# Shaping a minibinder to an HK97 gp10 family phage protein

The target was an HK97 gp10 family phage protein from Atopobium, possibly a single domain of it. Its binding site was largely helical, with nonpolar side chains and glycines bordered by charged residues.

Target sequence: MRVVHQFGGVSIKELERRGDNALQAACFVTAENALSDCKPNIPYLNGDLIGSGKTKPGQTDCEIMWGTDDDTAKYARYQYYTKGLTHPKQGSDHWFEKTRAVRKDAWGKIFAQKAKEMMG

The starting binder had 89 residues: MSKEELEEFVYSLPEIKEEARKELLERAEEFLEQLEELKEEISDVEELIEAAADIIADFLEEASEKDVEFARALFRVFLKLLKKLLKKR

This is the structural model for those sequences.
């Protein structure tokens, strides 16, 4: 039985780092899954809009974005905010909100599972 | 952390509805009470952290069934509380 191990295992600074990393990872993994879940709901012309999707991780959040250049960004905004457009292959306006309506519970579980994994 | 500091932090979090802030504060107070009990029962820091992590996981699992933004906010608050408690020794 080791009496000294208690201070070699975890410090307050180690907990702070572990917690911060867990939060960041949970946000990132959840955002990556949400990005993937959105793909069937994104309008398809030649794949540029779908392919422009990416995450931008922060310390306590993670953004999801579409439109990596000026032209794609204008197209993304038009498709996202303009209701009533015809999408013969797939997709809709407001594809993130529509995806979230179906997937929010799964995203919550992904977040919690990753946070627990990284805390442990 | 004082109750006033906790309220200020909870109300500083963006993108959370007022009703959710009240629930978040309530959950945070429950967590703080459980942490204080653990601190009195467990002297080893590593054991205390592991017990706290288990409690956090339970709260996050319940919170995640509602909304990922609520779960994220809860986790941020719980991490802050845990850090404050451990620094006081």
């Amino acid at each position: 039985m080791r009496v000294v191990h208690q201070f070699g295992g975890v410090s307050i600074k180690e907990l702070e780092r572990r917690g911060d990393n867990a939060l960041q990872a949970a946000c990132f993994v959840t955002a990556e899954n949400a990005l993937s879940d959105c793909k069937p709901n994104i309008p398809y012309l030649n794949g540029d809009l779908i392919g422009s999707g990416k995450t931008k991780p922060g310390q306590t959040d993670c953004e999801i974005m579409w439109g990596t250049d000026d032209d794609t960004a204008k197209y993304a905004r038009y498709q996202y905010y303009t209701k009533g457009l015809t999408h013969p292959k797939q997709g809709s306006d407001h594809w993130f909100e529509k995806t979230r309506a179906v997937r929010k519970d799964a995203w919550g579980k992904i977040f919690a599972q990753k946070a627990k994994e990284m805390m442990g | 952390m004082s109750k006033e500091e906790l309220e200020e932090f909870v109300y500083s979090l963006p993108e959370i509805k007022e009703e959710a802030r009240k629930e978040l504060l309530e959950r945070a107070e429950e967590f703080l009470e459980q942490l204080e009990e653990l601190k009195e029962e467990i002297s080893d820091v590593e054991e205390l952290i592991e017990a706290a992590a288990d409690i956090i996981a339970d709260f996050l699992e319940e919170a995640s069934e509602k909304d990922v933004e609520f779960a994220r906010a809860l986790f941020r608050v719980f991490l802050k509380l845990l850090k404050k408690l451990l620094k006081k020794r």

The binder met the target mainly through its third and fourth helices. Each design added mutations to the running best and was compared with it. All structures and binding effects described here came from computation, not from measurement.

## Helix 4 and its neighbors

The first design combined Val45Leu and Ala71Phe. In the binder, Val45 had grazed target Val10, and Ala71 had rested against target Phe111. The predicted verdict was reduced binding. The variant could not be placed on the target with confidence. A phenylalanine may have been too large for a spot already facing an aromatic ring, though Val45Leu could also have contributed.

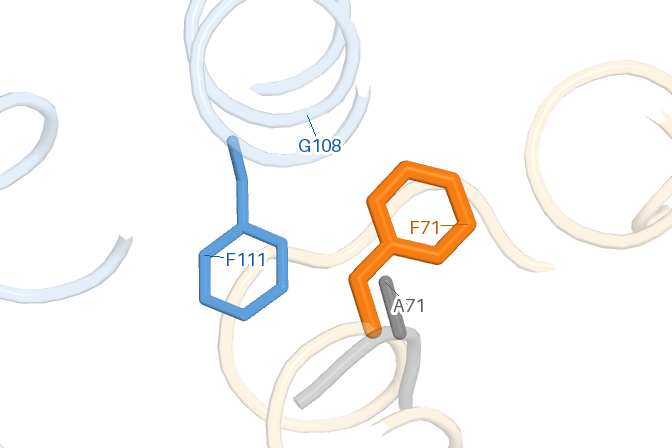
Ala71Phe is shown beside target Gly108 and Phe111, with the old side chain gray, the new one orange and target residues blue. In every panel, a dashed line is a polar contact in that particular model; a bond that most other predictions lack is treated as absent in the text.

Next came Asp44Glu and Lys83Ala. Asp44, in a binder loop, had no lasting contact, while Lys83 lay against target Glu16 and formed a salt bridge with target Asp20. Applied to the running best, the pair was predicted to be about binding-neutral, and it was not kept. Glu44 made no steady contact either, and Ala83 only brushed target Ile12, Leu15 and Glu16. A new salt bridge between binder Glu46 and target Arg18 may have offset the lost one.

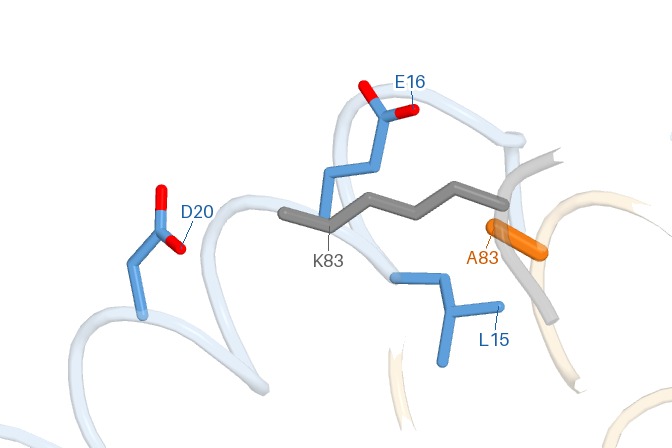
Lys83Ala is shown with target Leu15, Glu16 and Asp20.

Leu60Phe and Leu79Ala changed both binding helices. Leu60 had touched target Ala112, and Leu79 had covered target Gly19, Leu23 and Met119. Under these mutations, predicted affinity went down sharply. No reliable complex emerged. Crowding at position 60 and a cavity at position 79 were both plausible causes.

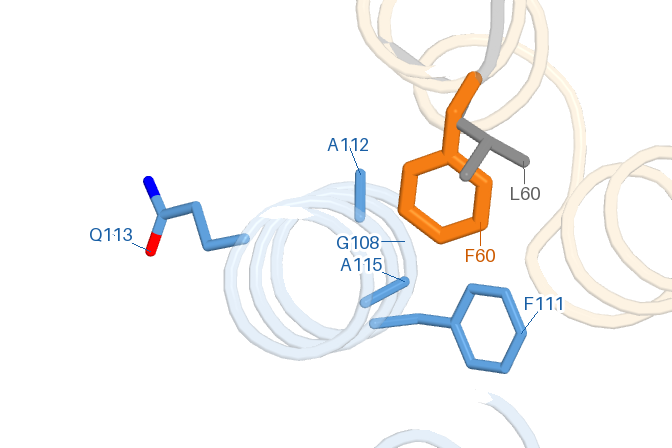
Leu60Phe, laid onto the earlier design's pose, is shown with target Gly108, Phe111, Ala112 and Ala115.

Another design joined Glu46Gln, Leu79Met and Lys83Glu. Glu46 had contacted target Val10, Leu79 the patch around target Leu23, and Lys83 the target's Glu16 and Asp20. These mutations in the binder greatly weakened predicted binding and left its placement uncertain. Reversing the charge at position 83 would have set a carboxylate beside acidic target residues, so repulsion was a likely contributor.

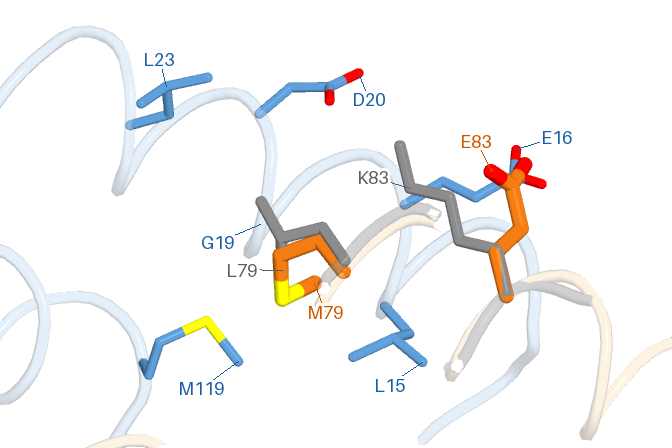
Leu79Met and Lys83Glu, laid onto the earlier design's pose, are shown with target Glu16, Gly19, Asp20 and Leu23.

## The surface around target Gly108 and Phe111

Ser64Ala was paired with Phe75Met. Ser64 had sat against target Gly108, and Phe75 had reached target Ala22, Leu23, Phe111, Ala115 and Met119. The variant showed improved binding in the prediction and became the running best. Both new side chains kept their predecessors' partners. Binder Ile56 gained contact with target Met119, while binder Leu79 lost it and binder Arg76 left target Leu23. Flexible methionine may have fitted the nonpolar hollow more easily than a rigid ring, and alanine favors helices, but the two effects were not separated.

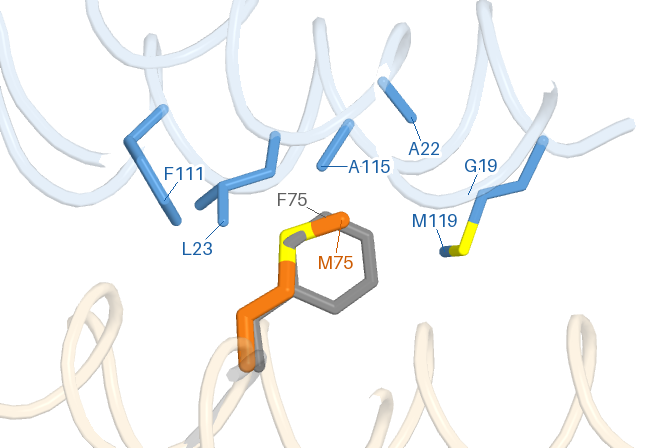
Phe75Met is shown among target Ala22, Leu23, Phe111, Ala115 and Met119.

Ala64Lys, Leu79Ala and Lys83Phe followed. Ala64 had faced target Gly108, Leu79 had touched target Gly19 and Leu23, and Lys83 had paired with target Asp20. As a variant of the running best, this was predicted to be a much weaker binder. It had no dependable docked structure. A long side chain in a close approach, reduced nonpolar coverage and a missing charge could each have hurt.

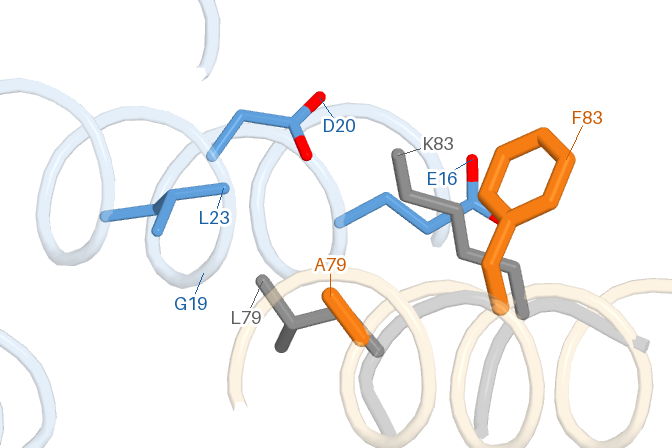
Lys83Phe and Leu79Ala, laid onto the earlier design's pose, are shown with target Glu16, Gly19, Asp20 and Leu23.

Ala64Phe and Ala71Val enlarged the binder alanines facing target Gly108 and Phe111, respectively. The computed verdict was reduced binding. Phe64 lay on target Lys109, Ala112 and Gln113, and Val71 touched target Gly108, Phe111 and Ala112. Binder Leu60 found new partners, but binder Met75 lost target Ala22 and Phe111. The added bulk may have propped the surfaces apart near the methionine.

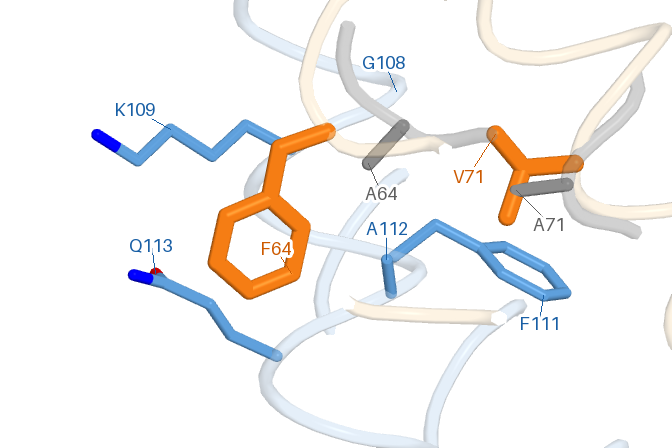
Ala64Phe and Ala71Val are shown with target Gly108, Lys109, Phe111, Ala112 and Gln113, with the old binder laid onto the new pose.

Ala71Val was then combined with Leu79Phe, replacing the alanine on target Phe111 and the leucine on target Gly19 and Leu23. Applied to the running best, the pair strongly disfavored binding in the prediction. No trustworthy arrangement was found. Glycine lets a neighboring helix come close, so the surface at target Gly19 may have had little room for a ring, although the valine was also suspect.

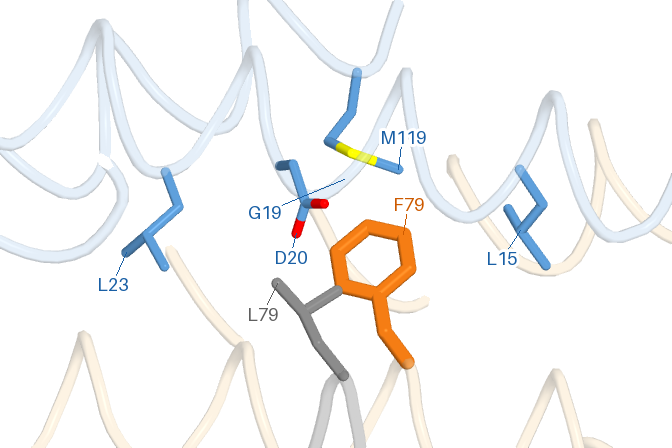
Leu79Phe is shown with target Leu15, Gly19, Asp20 and Leu23.

## The binder's tail and the face of helix 3

Phe70Tyr altered a binder residue with no regular target partner, while Leu86His altered a tail residue resting on target Ile12. Under this pair, predicted affinity went up, and the design became the running best. Tyr70 stayed off the target, whereas His86 touched target Gly9, Ile12 and Lys13. The binder shifted, bringing its Lys39 and Leu48 onto target Phe7, though its Met75 lost target Ala22 and Phe111. Histidine may have suited this partly polar edge, but an indirect effect of the tyrosine remained possible.

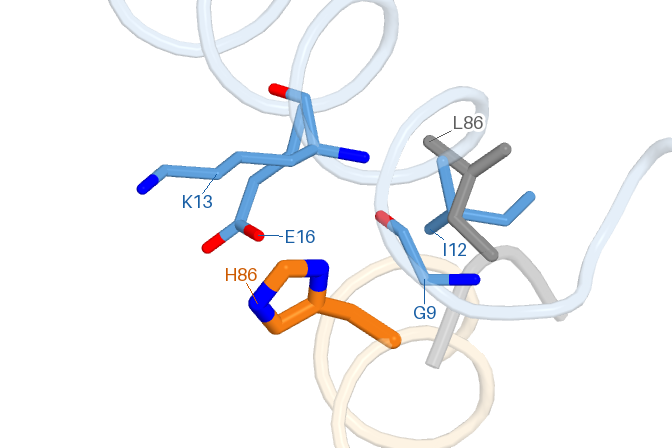
Leu86His is shown with target Gly9, Ile12, Lys13 and Glu16, with the old binder laid onto the new pose.

The next design carried Glu50Ala, Ala64Leu and Leu85Ile. At this stage Glu50 formed a salt bridge with target Arg18, Ala64 met target Gly108, and Leu85 touched target Ile12. Together, the mutations severely weakened modelled binding. The binder's position was unresolved. Leucine may have crowded position 64, as lysine and phenylalanine may have done earlier, but the loss of the salt bridge was another candidate.

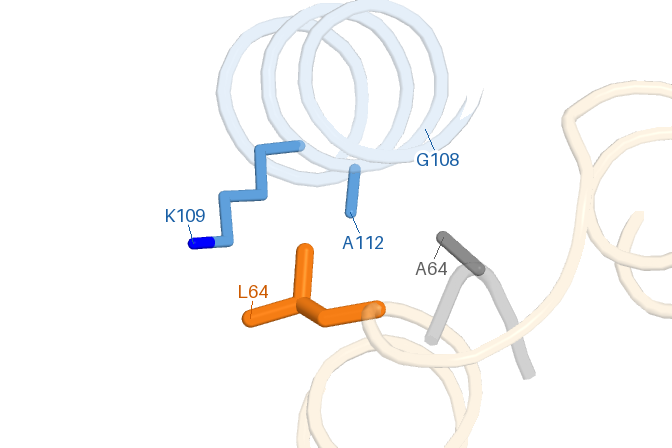
Ala64Leu is shown beside target Gly108, Lys109 and Ala112.

Ala53Ile and Ala57Leu were tested with Lys84Asn. The binder alanines had touched target Met119 and Lys116, respectively, while Lys84 had no steady partner. This variant showed improved predicted binding and took over as the running best. Ile53 stayed on target Met119, Leu57 spanned target Lys116 and Met119, and Asn84 remained out of contact. The binder moved again, leaving target Phe7 and settling its Val45 and Glu46 on target Ile12. The larger aliphatic groups probably filled spare room around the methionine, though no mutation was tested alone.

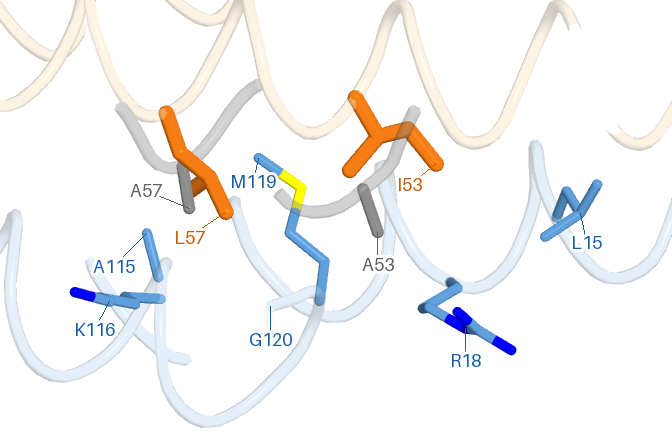
Ala57Leu and Ala53Ile are shown with target Leu15, Ala115, Lys116 and Met119.

## The rim and the center of the interface

Val68Asp and His86Ser changed opposite ends of the interface. Val68 had packed against target Trp107, Gly108 and Phe111, and His86 against target Ile12. As a variant of the running best, this was predicted to be about equally effective, and it was set aside. Asp68 touched target Thr30 and Trp107 and, like binder Glu69, formed a salt bridge with target Arg100. Ser86 made a hydrogen bond to target Glu16. New polar interactions seemed to repay the lost packing without exceeding it.

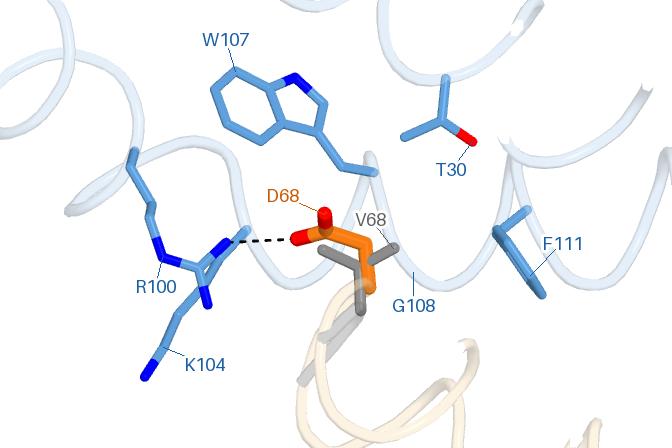
Val68Asp is shown with target Thr30, Arg100, Trp107, Gly108 and Phe111.

Ile53Phe and Ala64Pro replaced the binder residues on target Met119 and Gly108. The predicted verdict was essentially unchanged binding, so the running best stayed. In a shifted pose, Phe53 spread over target Leu15, Arg18, Gly19 and Met119, while Pro64 had no steady contact. Position 53 apparently had room for a ring, and any gain there may have been cancelled by proline, which tends to disturb helices.

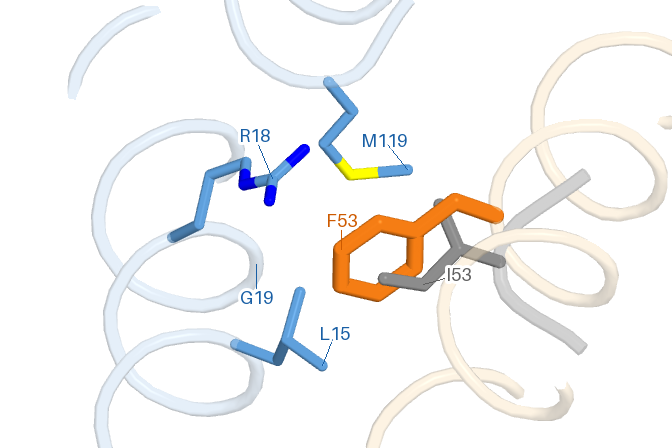
Ile53Phe is shown with target Leu15, Arg18, Gly19 and Met119.

Ile53Val and Leu79Ala shortened the binder side chains lying on target Met119 and on target Gly19 and Leu23. Applied to the running best, they were predicted to disfavor binding. Val53 still reached target Met119, but Ala79 only skimmed target Gly19, Asp20 and Leu23. The binder slid, and its Glu46 left target Ser11, Ile12 and Leu15. Thinner packing at position 79 was a likely cause, consistent with the earlier designs carrying alanine there.

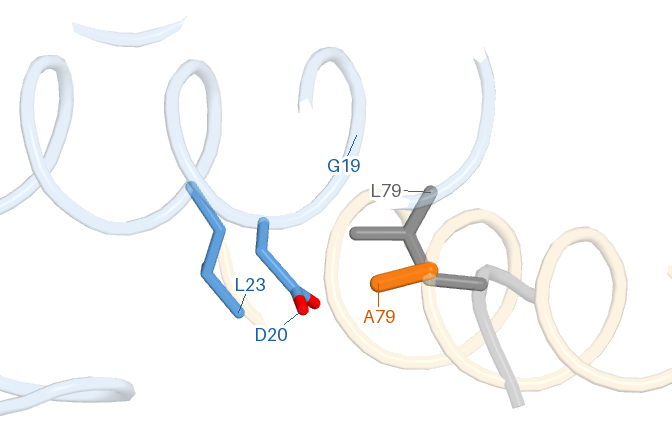
Leu79Ala is shown with target Gly19, Asp20 and Leu23.

Glu46Ser, Leu60Phe and Lys83Met came next. Glu46 had lain along target Ser11, Ile12 and Leu15, Leu60 on target Phe111, and Lys83 beside target Glu16 and Asp20. Under these mutations, computed affinity fell steeply. Ser46 scarcely reached target Val10, and Met83 packed on target Ile12, Leu15 and Glu16 without a salt bridge. Phe60 contacted target Leu23, Phe111, Ala112 and Ala115, but the pose changed and binder Val45 and Ile49 lost target Ile12. Wider contact at one position apparently could not make up for losses elsewhere.

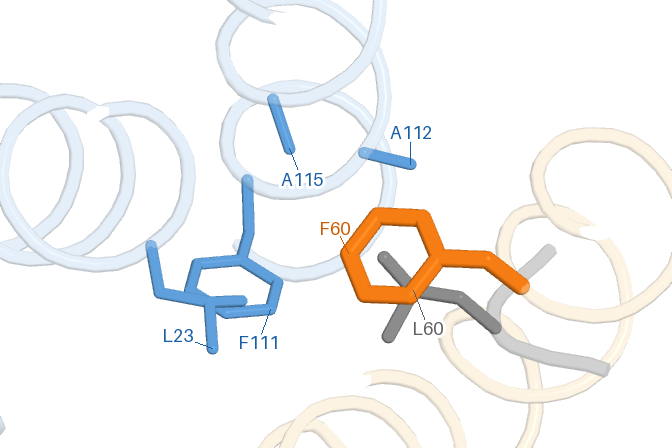
Leu60Phe is shown with target Leu23, Phe111, Ala112 and Ala115.

Arg76Pro and Lys83Arg both fell in helix 4. Arg76 had touched target Leu23 and Thr60, and Lys83 had bridged to target Asp20. These mutations in the binder were predicted to weaken binding greatly. Pro76 kept only target Leu23, Arg83 switched its salt bridge to target Glu16, and the displaced binder lost contacts with target Ser11 and Ile12. Because arginine preserved the charge, a proline in mid-helix seemed the likelier cause.

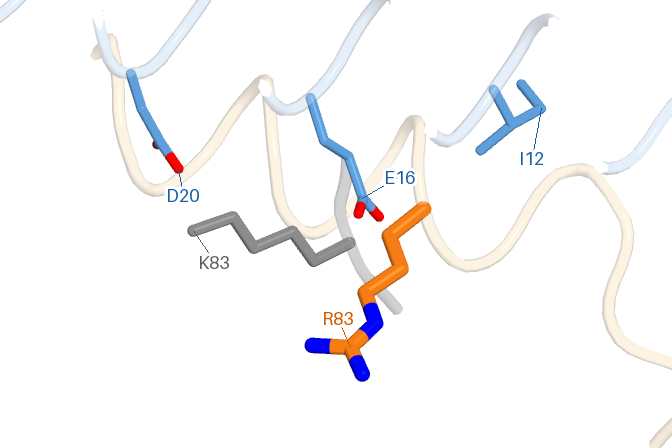
Lys83Arg is shown with target Ile12, Glu16 and Asp20.

Leu60Tyr and Val68Gln replaced the leucine on target Phe111 and the valine on target Trp107, Gly108 and Phe111. The variant showed greatly reduced binding in the prediction. No credible bound structure resulted. Tyrosine may have crowded position 60, as suspected for phenylalanine. Polarity alone at position 68 was a weaker explanation, since aspartate had been tolerated, albeit with a salt bridge that glutamine cannot form.

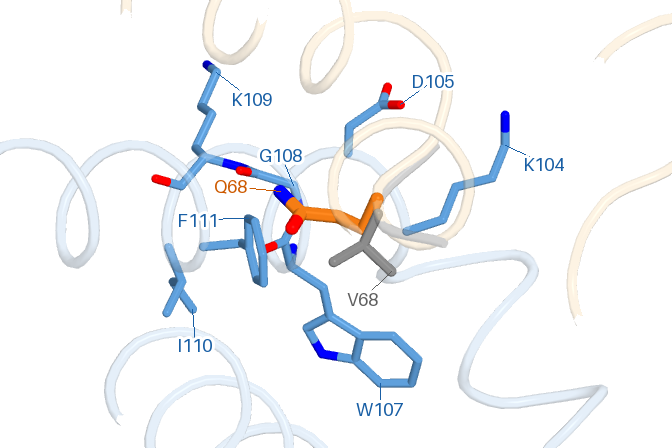
Val68Gln, laid onto the earlier design's pose, is shown with target Lys104, Trp107, Gly108 and Phe111.

## What the target wanted from a binder

The best design overall carried Ala53Ile, Ala57Leu, Ser64Ala, Phe70Tyr, Phe75Met, Lys84Asn and Leu86His. It was predicted to bind far better than the starting design, with a confidently modelled interface.

Final sequence: MSKEELEEFVYSLPEIKEEARKELLERAEEFLEQLEELKEEISDVEELIEAAIDIILDFLEEAAEKDVEYARALMRVFLKLLKNLHKKR

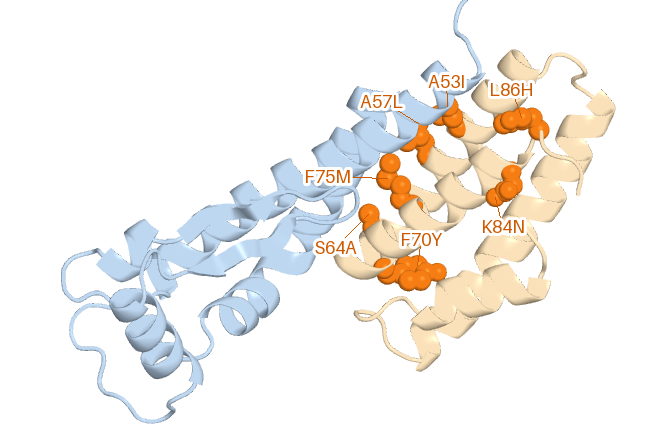
The whole final complex is shown with the target pale blue, the binder pale orange and the side chains that differ from the start as orange spheres.

Mutations always came in groups, so preferences at single positions remained inferences. The predictions favored a nonpolar center, with binder Met75 among target Ala22, Leu23, Phe111, Ala115 and Met119, and binder Leu79 over target Gly19 and Leu23. They also favored substantial nonpolar side chains at binder positions 53 and 57, around target Met119. Near target Gly108 and Phe111, they preferred a close fit: alanine at binder positions 64 and 71, and leucine at 60.

At the edges, binder Val45, Glu46, Ile49 and His86 surrounded target Ile12. Binder Val68 met target Trp107, and binder Arg72 made a hydrogen bond to the backbone of target Thr60. Salt bridges joined binder Lys83 to target Asp20 and binder Glu61 to target Lys116. The rim allowed some exchange, since designs with alanine at binder position 83, or aspartate at 68 and serine at 86, held level.

The predictions argued against aromatic rings at binder position 60, bulky side chains at 64, anything larger than alanine at 71, and the tested replacements for Leu79. More tentatively, they disfavored proline within helix 4 and a negative charge facing target Glu16 and Asp20.